User: What chemical problem does this site on the ABM domain-containing protein pose for a 94-residue minibinder?

Target: MAYLRTTVARWDMDLFSPEAEEIFRRIGTEGVQVFRRQPGFVRYRLMRADASTTVAVAEWESEALGLAGAQNFRAWLGESGIMDHLTLETRAGDLVAAS

Starting binder: DKSKRSEEALSDLKKLRKHLEKILKEIEEYAKNGGNDEAKKVLKNFKKLMKKFDKLIDDYEKNGGDEEILEEILDVYAQLMSIATTFDKKFLDR

Predicted complex (target, then binder):
């Protein structure tokens, strides 16, 4: 069953700042490669919801593959230093409808 | 239901194992061709963790899909992927 993970991040910076732009560039290049290496990765979308909040959605072919992939991405966030600037809240479950 | 979910998870763990096996073969090939002692040490460590990964999957199957064992499997997988990432950067310049 396809599996979806939604993550809300609250940041310690203005997400419209040059500092945040550089972080988004790193996520869109280095971070995306972490996802693309993982078995079962389907899609990743990152949204700037407001000046201190992002919302991300990652889609996986299955729960086990998604748990493995998310753990690897979190490891990258830690290694890159990005985790120091945010807190995360995740909701996840089966993809029950899509277009 | 629970038996269906553990059967699906087991199939997916075998996909992770296949991914790791491709990485293992890349490390083996480099260590063989390079002759580098550091690369051979990486290979030895990767193989040791691969054996642990395989044993945990067997335990997961025997215990009907125990979630604590699944967490251990995913932790070992993350360790193996960390080794793979470091190997790519250091020896393959990726």
């Amino acid at each position: 069953m396809a599996y979806l993970r939604t993550t809300v991040a609250r940041w310690d910076m203005d997400l419209f700042s040059p500092e945040a732009e550089e972080i988004f560039r790193r996520i869109g290049t280095e971070g995306v490669q972490v996802f693309r290496r993982q078995p079962g990765f389907v899609r990743y979308r990152l949204m700037r919801a407001d000046a201190s909040t992002t919302v991300a959605v990652a889609e996986w072919e299955s729960e086990a593959l998604g748990l493995a992939g998310a753990q690897n991405f979190r490891a990258w966030l830690g290694e890159s230093g990005i985790m120091d600037h945010l807190t995360l809240e995740t909701r996840a479950g089966d993809l029950v409808a899509a277009s | 239901d629970k038996s269906k979910r553990s059967e699906e998870a087991l199939s997916d763990l075998k996909k992770l194992r296949k991914h790791l096996e491709k990485i293992l073969k890349e490390i083996e090939e480099y260590a063989k061709n390079g002759g580098n002692d550091e690369a051979k040490k990486v290979l030895k460590n990767f193989k040791k963790l691969m054996k642990k990964f395989d044993k945990l999957i067997d335990d997961y199957e025997k215990n009907g899909g125990d979630e604590e064992i699944l967490e251990e499997i995913l932790d070992v997988y993350a360790q193996l992927m960390s080794i793979a990432t470091t190997f790519d950067k250091k020896f393959l310049d990726r």

Advisor: The binder has to cover a small nonpolar patch while accommodating the polar groups around it. The target's Ala64, Leu65, Leu67 and Ala68 lie on a helix, with Pro39 in a nearby loop. Around them are the amides of Gln38, Gln71 and Asn72 and the charges of Arg37, Glu63 and Glu79. The starting binder, our initial lead, meets this surface with its first and third helices. All structures and outcomes here are computed, with no experimental confirmation.

User: Do E8L, L16M and L74I together improve complementarity with the target?

Advisor: No, predicted binding is far worse. In the lead, the binder's Glu8 hydrogen-bonds to the backbone of the target's Met1, Leu16 rests against Pro39, Leu65 and Ala68, and Leu74 covers Leu67 and Ala68. The mutant has no reliable modelled placement, so the loss cannot be traced to one substitution.

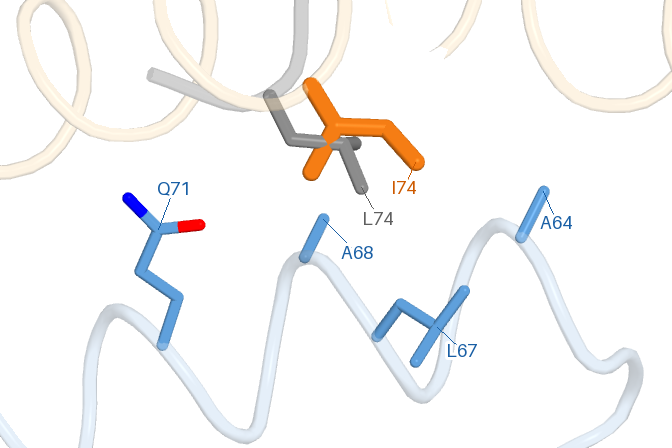
L74I near Ala64, Leu67, Ala68 and Gln71, with the old side chain gray, the new one orange and target residues blue. The close-ups each come from a single predicted structure, whose polar contacts are dashed; the text goes by what most predictions agree on, which may be fewer bonds.

User: Does L74E compromise recognition of the target?

Advisor: Yes, predicted recognition is severely compromised. Leucine on the binder's third helix covers the target's Leu67 and Ala68, whereas the glutamate mutant finds no convincing position. A carboxylate probably pays heavily for shedding water against these nonpolar side chains.

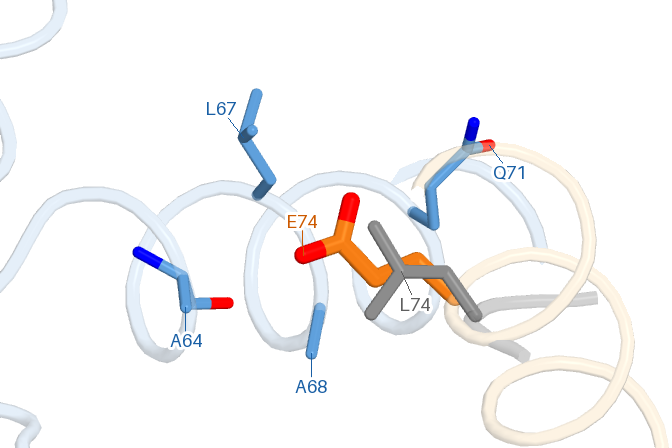
L74E beside the target's Ala64, Leu67, Ala68 and Gln71.

User: How is the thermodynamic favourability of binding affected by A78V?

Advisor: It is essentially unaffected in the prediction. Alanine on the third helix touches the target's Gln71, and valine reaches Asn72 as well. There seems to be room for the extra methyl groups, but little reward. The starting design remains the current lead.

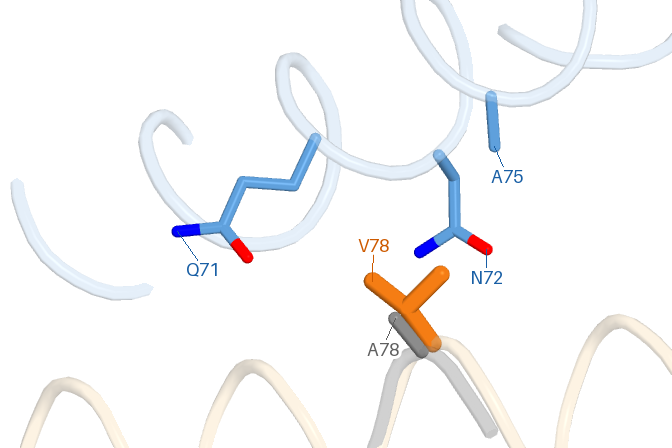
A78V with the target's Gln71, Asn72 and Ala75.

User: Good or bad for binding: A78V, S82K and T85N together?

Advisor: Good, by prediction, and this mutant becomes the current lead. Val78 keeps the contact with the target's Gln71. Lys82 grazes Ala75, where serine had no consistent partner, and Asn85 hydrogen-bonds to Arg37, which threonine only brushed. The binder's Met81 also settles against Arg37. Better engagement of that arginine is a plausible explanation. A78V alone changes little, but the contributions within this combination are unresolved.

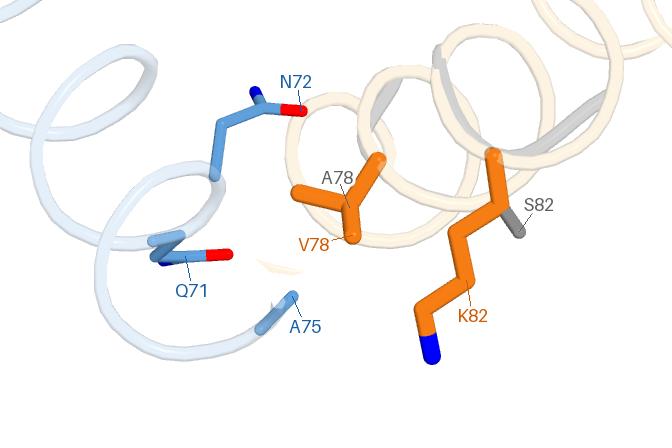
A78V and S82K near the target's Gln71, Asn72 and Ala75.

User: Could you help me understand the effect of D12T, H19M and N85E on recognition?

Advisor: Predicted recognition suffers greatly, and no dependable pose emerges. In the lead, Asp12 hydrogen-bonds to the target's Ser62 and touches Ala64 and Leu65, His19 bonds to the Arg37 backbone beside Pro39, and Asn85 also bonds to Arg37. Methionine cannot replace histidine as a hydrogen-bond donor, but with all three polar residues changed, the cause is uncertain.

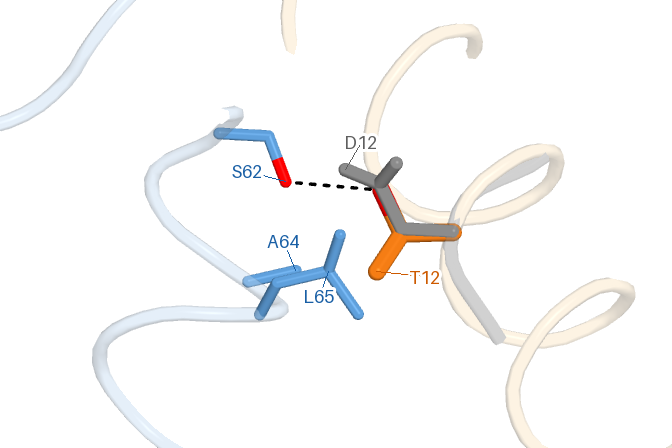
D12T beside the target's Ser62, Ala64 and Leu65.

User: For binding, is the K15R, L16V, V78S mutant an upgrade or a downgrade?

Advisor: A large predicted downgrade. The binder's Lys15 lies against the target's Leu65, while Arg15 forms a salt bridge with Glu61. Val16 only skims Pro39 and Leu65, losing leucine's reach to Ala68, and Ser78 merely brushes Gln71 and Ala75. The binder's Asp12 also leaves Ala64. The new ion pair apparently cannot make up for looser packing.

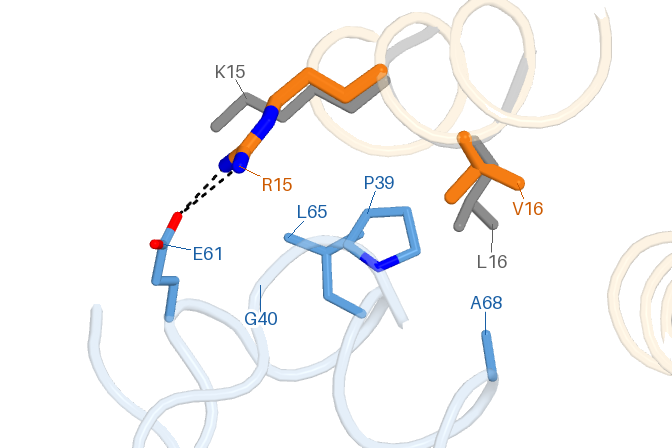
L16V and K15R with the target's Pro39, Glu61, Leu65 and Ala68.

User: Does H19N improve complementarity at the interface?

Advisor: No, predicted binding worsens. Asparagine on the first helix preserves the hydrogen bond to the target's Arg37 backbone and the contact with Pro39. It loses histidine's packing against Arg37, although the binder's Ile23 now touches that residue. This suggests the ring's surface matters alongside its hydrogen bond.

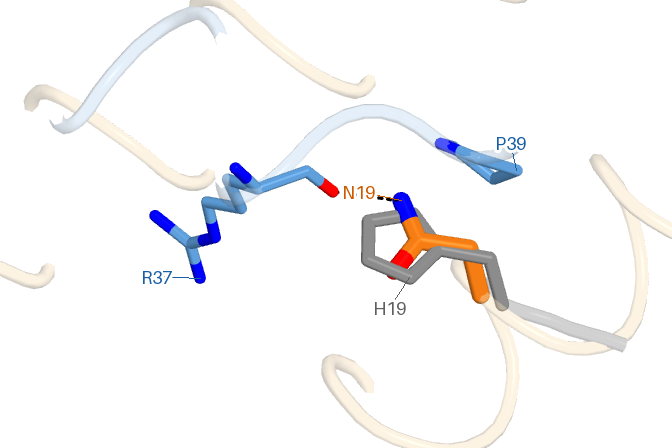
H19N next to the target's Arg37 and Pro39.

User: Does L74R compromise recognition?

Advisor: Yes, the prediction is far poorer, with no trustworthy arrangement of the complex. Arginine replaces the leucine over the target's Leu67 and Ala68 with a long, charged side chain. Since glutamate also fares badly, the patch probably disfavours charge of either sign.

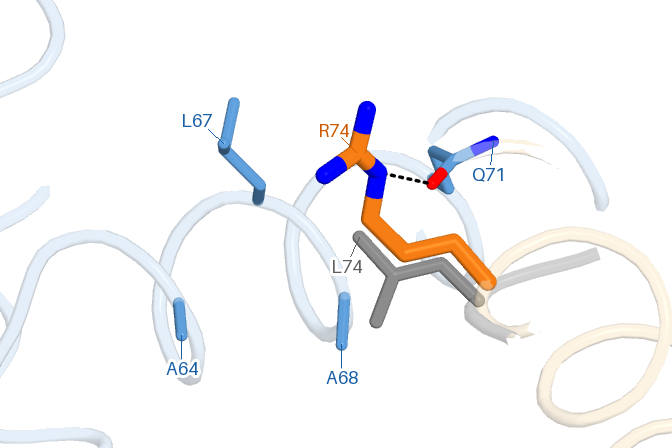
L74R near the target's Ala64, Leu67, Ala68 and Gln71.

User: How does L70F affect the favourability of binding?

Advisor: It goes up sharply in the prediction, making this mutant the current lead. Leu70, a turn before Leu74 on the binder's third helix, has no lasting target contact. Phenylalanine reaches the target's Ala64 and Leu67, and Leu74 gains contact with Gln71. The larger ring likely buries nonpolar surface that leucine leaves uncovered.

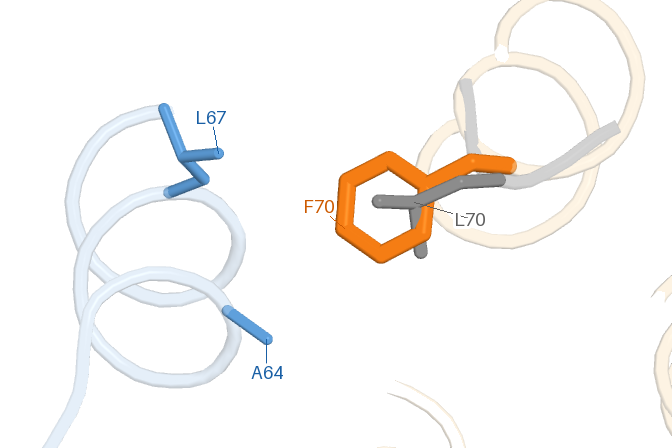
L70F with the target's Ala64 and Leu67.

User: Good or bad for binding: L74F, M81N and D88W?

Advisor: Very bad, as modelled. Phe74 adds the target's Ala64 to leucine's contacts, but the binder's Phe70 loses Leu67, so the rings may compete for space. Asn81 keeps Asn72 and hydrogen-bonds to Gln38, giving up methionine's contact with Arg37. Trp88 lies against Arg37 in place of aspartate's salt bridge. Any of these could contribute.

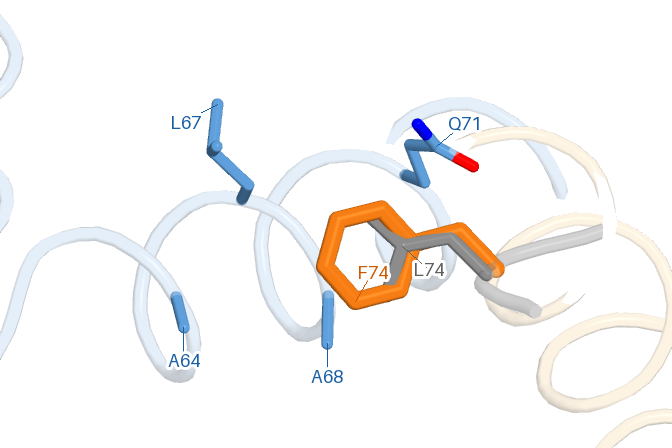
L74F among the target's Ala64, Leu67, Ala68 and Gln71.

User: I wonder how D93L affects recognition of the target.

Advisor: Predicted recognition looks essentially the same. The position lies in a loop at the binder's C-terminal end, where neither aspartate nor leucine engages the target consistently. The lead keeps Asp93.

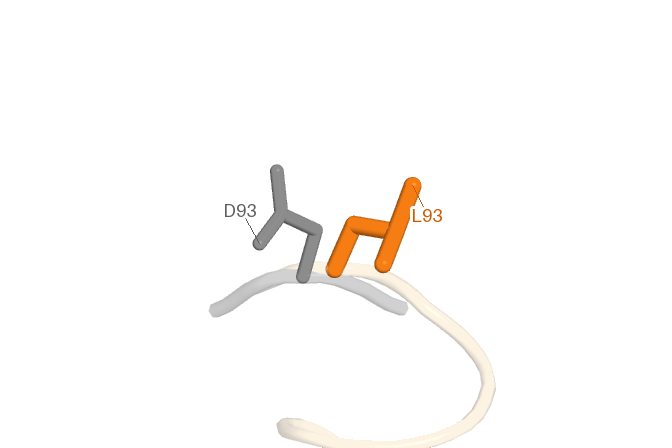
D93L, with no target residue close enough to be drawn.

User: Is Y77I an upgrade or a downgrade?

Advisor: A steep predicted downgrade, without a credible pose. Tyr77 on the third helix lies against the target's Gln38 and Ala68 and hydrogen-bonds to Gln38. Isoleucine has neither the ring's reach nor a hydroxyl, so hydrophobicity alone seems insufficient where the patch meets its polar edge.

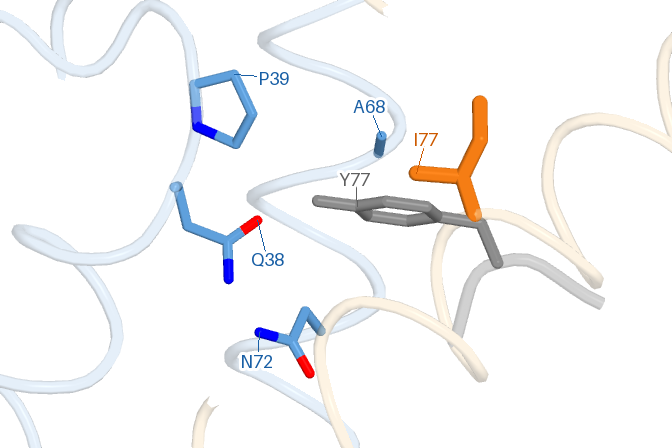
Y77I near the target's Gln38, Pro39, Ala68 and Asn72.

User: Do F46T, M81N and A84V improve complementarity?

Advisor: No, binding is predicted to worsen. Position 46, on the binder's second helix, has no regular target contact with either residue. Asn81 again trades contact with the target's Arg37 for a hydrogen bond to Gln38, and Val84 loses alanine's faint touch on Arg37. Elsewhere, Tyr77 gains Asn72 and Lys15 leaves Leu65. Both mutants containing M81N fare worse, though neither isolates it, and removing Phe46 might disturb the binder's own packing.

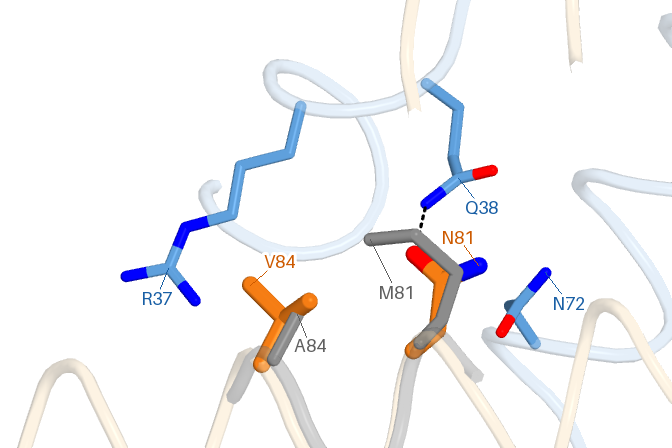
M81N and A84V with the target's Arg37, Gln38 and Asn72.

User: Do L74F, Y77H and V78T compromise recognition?

Advisor: Yes, heavily, according to the prediction. Phe74 extends to the target's Ala64 and makes a backbone hydrogen bond with Gln71. His77 bonds to Asn72, abandoning tyrosine's contacts with Gln38 and Ala68, and Thr78 bonds to Gln71 where valine rested against Gln71 and Asn72. The binder's Glu8 regains its bond to the Met1 backbone, while Arg5 loses its salt bridge with Glu63. The new hydrogen bonds seem a poor exchange, perhaps because these amides can already bond to water.

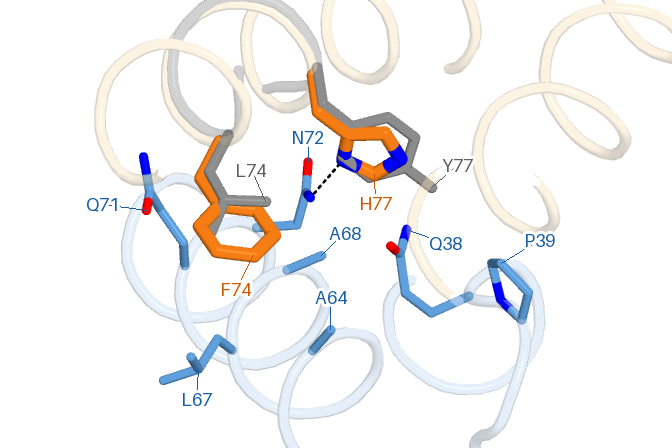
L74F and Y77H near the target's Gln38, Ala64, Leu67, Ala68, Gln71 and Asn72.

User: How is the favourability of binding affected by L74V?

Advisor: It is about the same in the prediction, so the lead keeps leucine. Valine retains the target's Ala68 and Gln71 but falls short of Leu67. The binder's Phe70, which covers Leu67 in the lead, may make that loss tolerable. Staying nonpolar appears more important here than matching leucine's length.

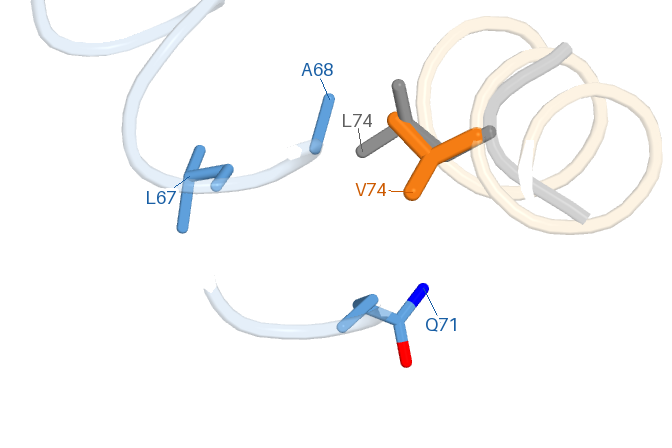
L74V beside the target's Leu67, Ala68 and Gln71.

User: Good or bad for binding: V78N?

Advisor: Bad, by prediction. Valine sits against the target's Gln71 and Asn72, while asparagine only grazes them and Ala75. The binder also loses Arg5's salt bridge with Glu63 and Tyr77's packing against Gln38. Since alanine and valine perform alike, this position seems to prefer a small nonpolar group despite its polar neighbours.

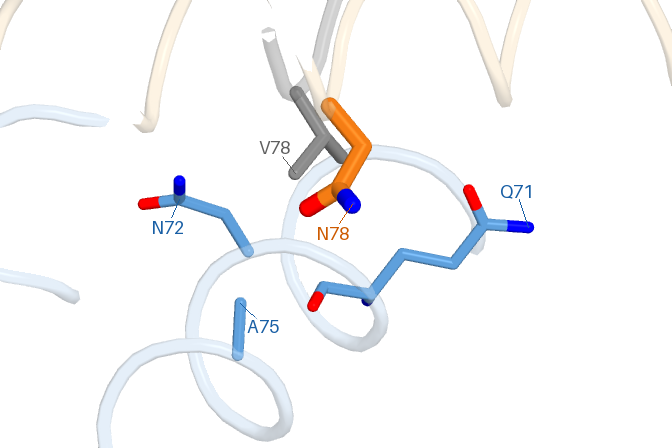
V78N with the target's Gln71, Asn72 and Ala75.

User: Could you explain the effect of L16W on recognition?

Advisor: Predicted recognition suffers badly, and the complex has no well-defined pose. Leu16 on the first helix fits among the target's Pro39, Leu65 and Ala68, a space probably too tight for an indole. Methionine and valine also appear only in much poorer mutants, though alongside other substitutions, so leucine may be a close match in shape.

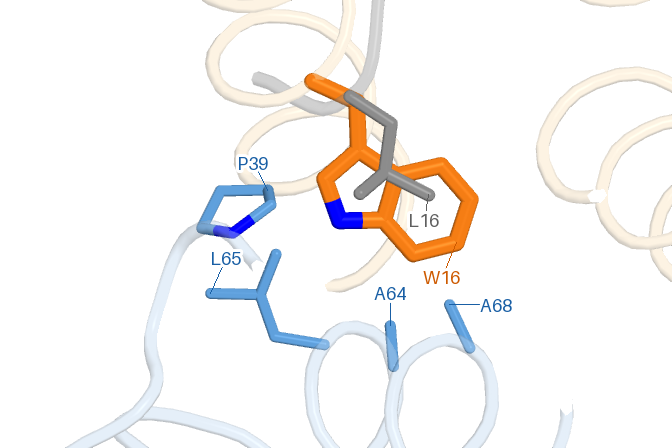
L16W among the target's Pro39, Ala64, Leu65 and Ala68.

User: Which design comes out best overall?

Advisor: The one carrying L70F, A78V, S82K and T85N, which is predicted to bind far better than the start, with a confidently modelled interface.

Final binder: DKSKRSEEALSDLKKLRKHLEKILKEIEEYAKNGGNDEAKKVLKNFKKLMKKFDKLIDDYEKNGGDEEIFEEILDVYVQLMKIANTFDKKFLDR

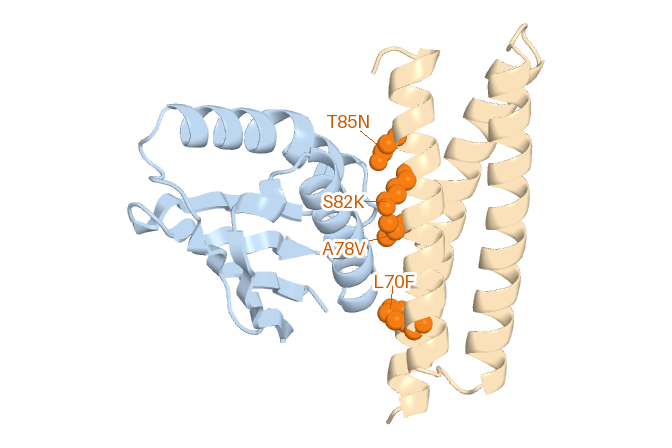
The whole final complex, with the target pale blue, the binder pale orange and side chains that differ from the start as orange spheres.

User: What does this target want from a binder?

Advisor: The predictions favour closely fitted nonpolar cover over the central patch. That means leucine at binder position 16 against the target's Pro39, Leu65 and Ala68, phenylalanine at 70 over Ala64 and Leu67, leucine or valine at 74, and a small nonpolar residue at 78 beside Gln71.

At the edge, they favour rings that both pack and hydrogen-bond: His19 at the target's Arg37 and Tyr77 at Gln38. The final model also surrounds Arg37 with the binder's Met81, Asn85 and Asp88, pairs Arg5 with Glu63 and Lys82 with Glu79, and bonds Asp12 to Ser62, although none of these is tested alone.

The predictions argue against charge at 74, tryptophan at 16, asparagine at 19 or 78, and isoleucine at 77. Phenylalanine at 74 and asparagine at 81 are suspect, but only from combined substitutions. Across these mutants, a new hydrogen bond or salt bridge generally fails to compensate for lost packing.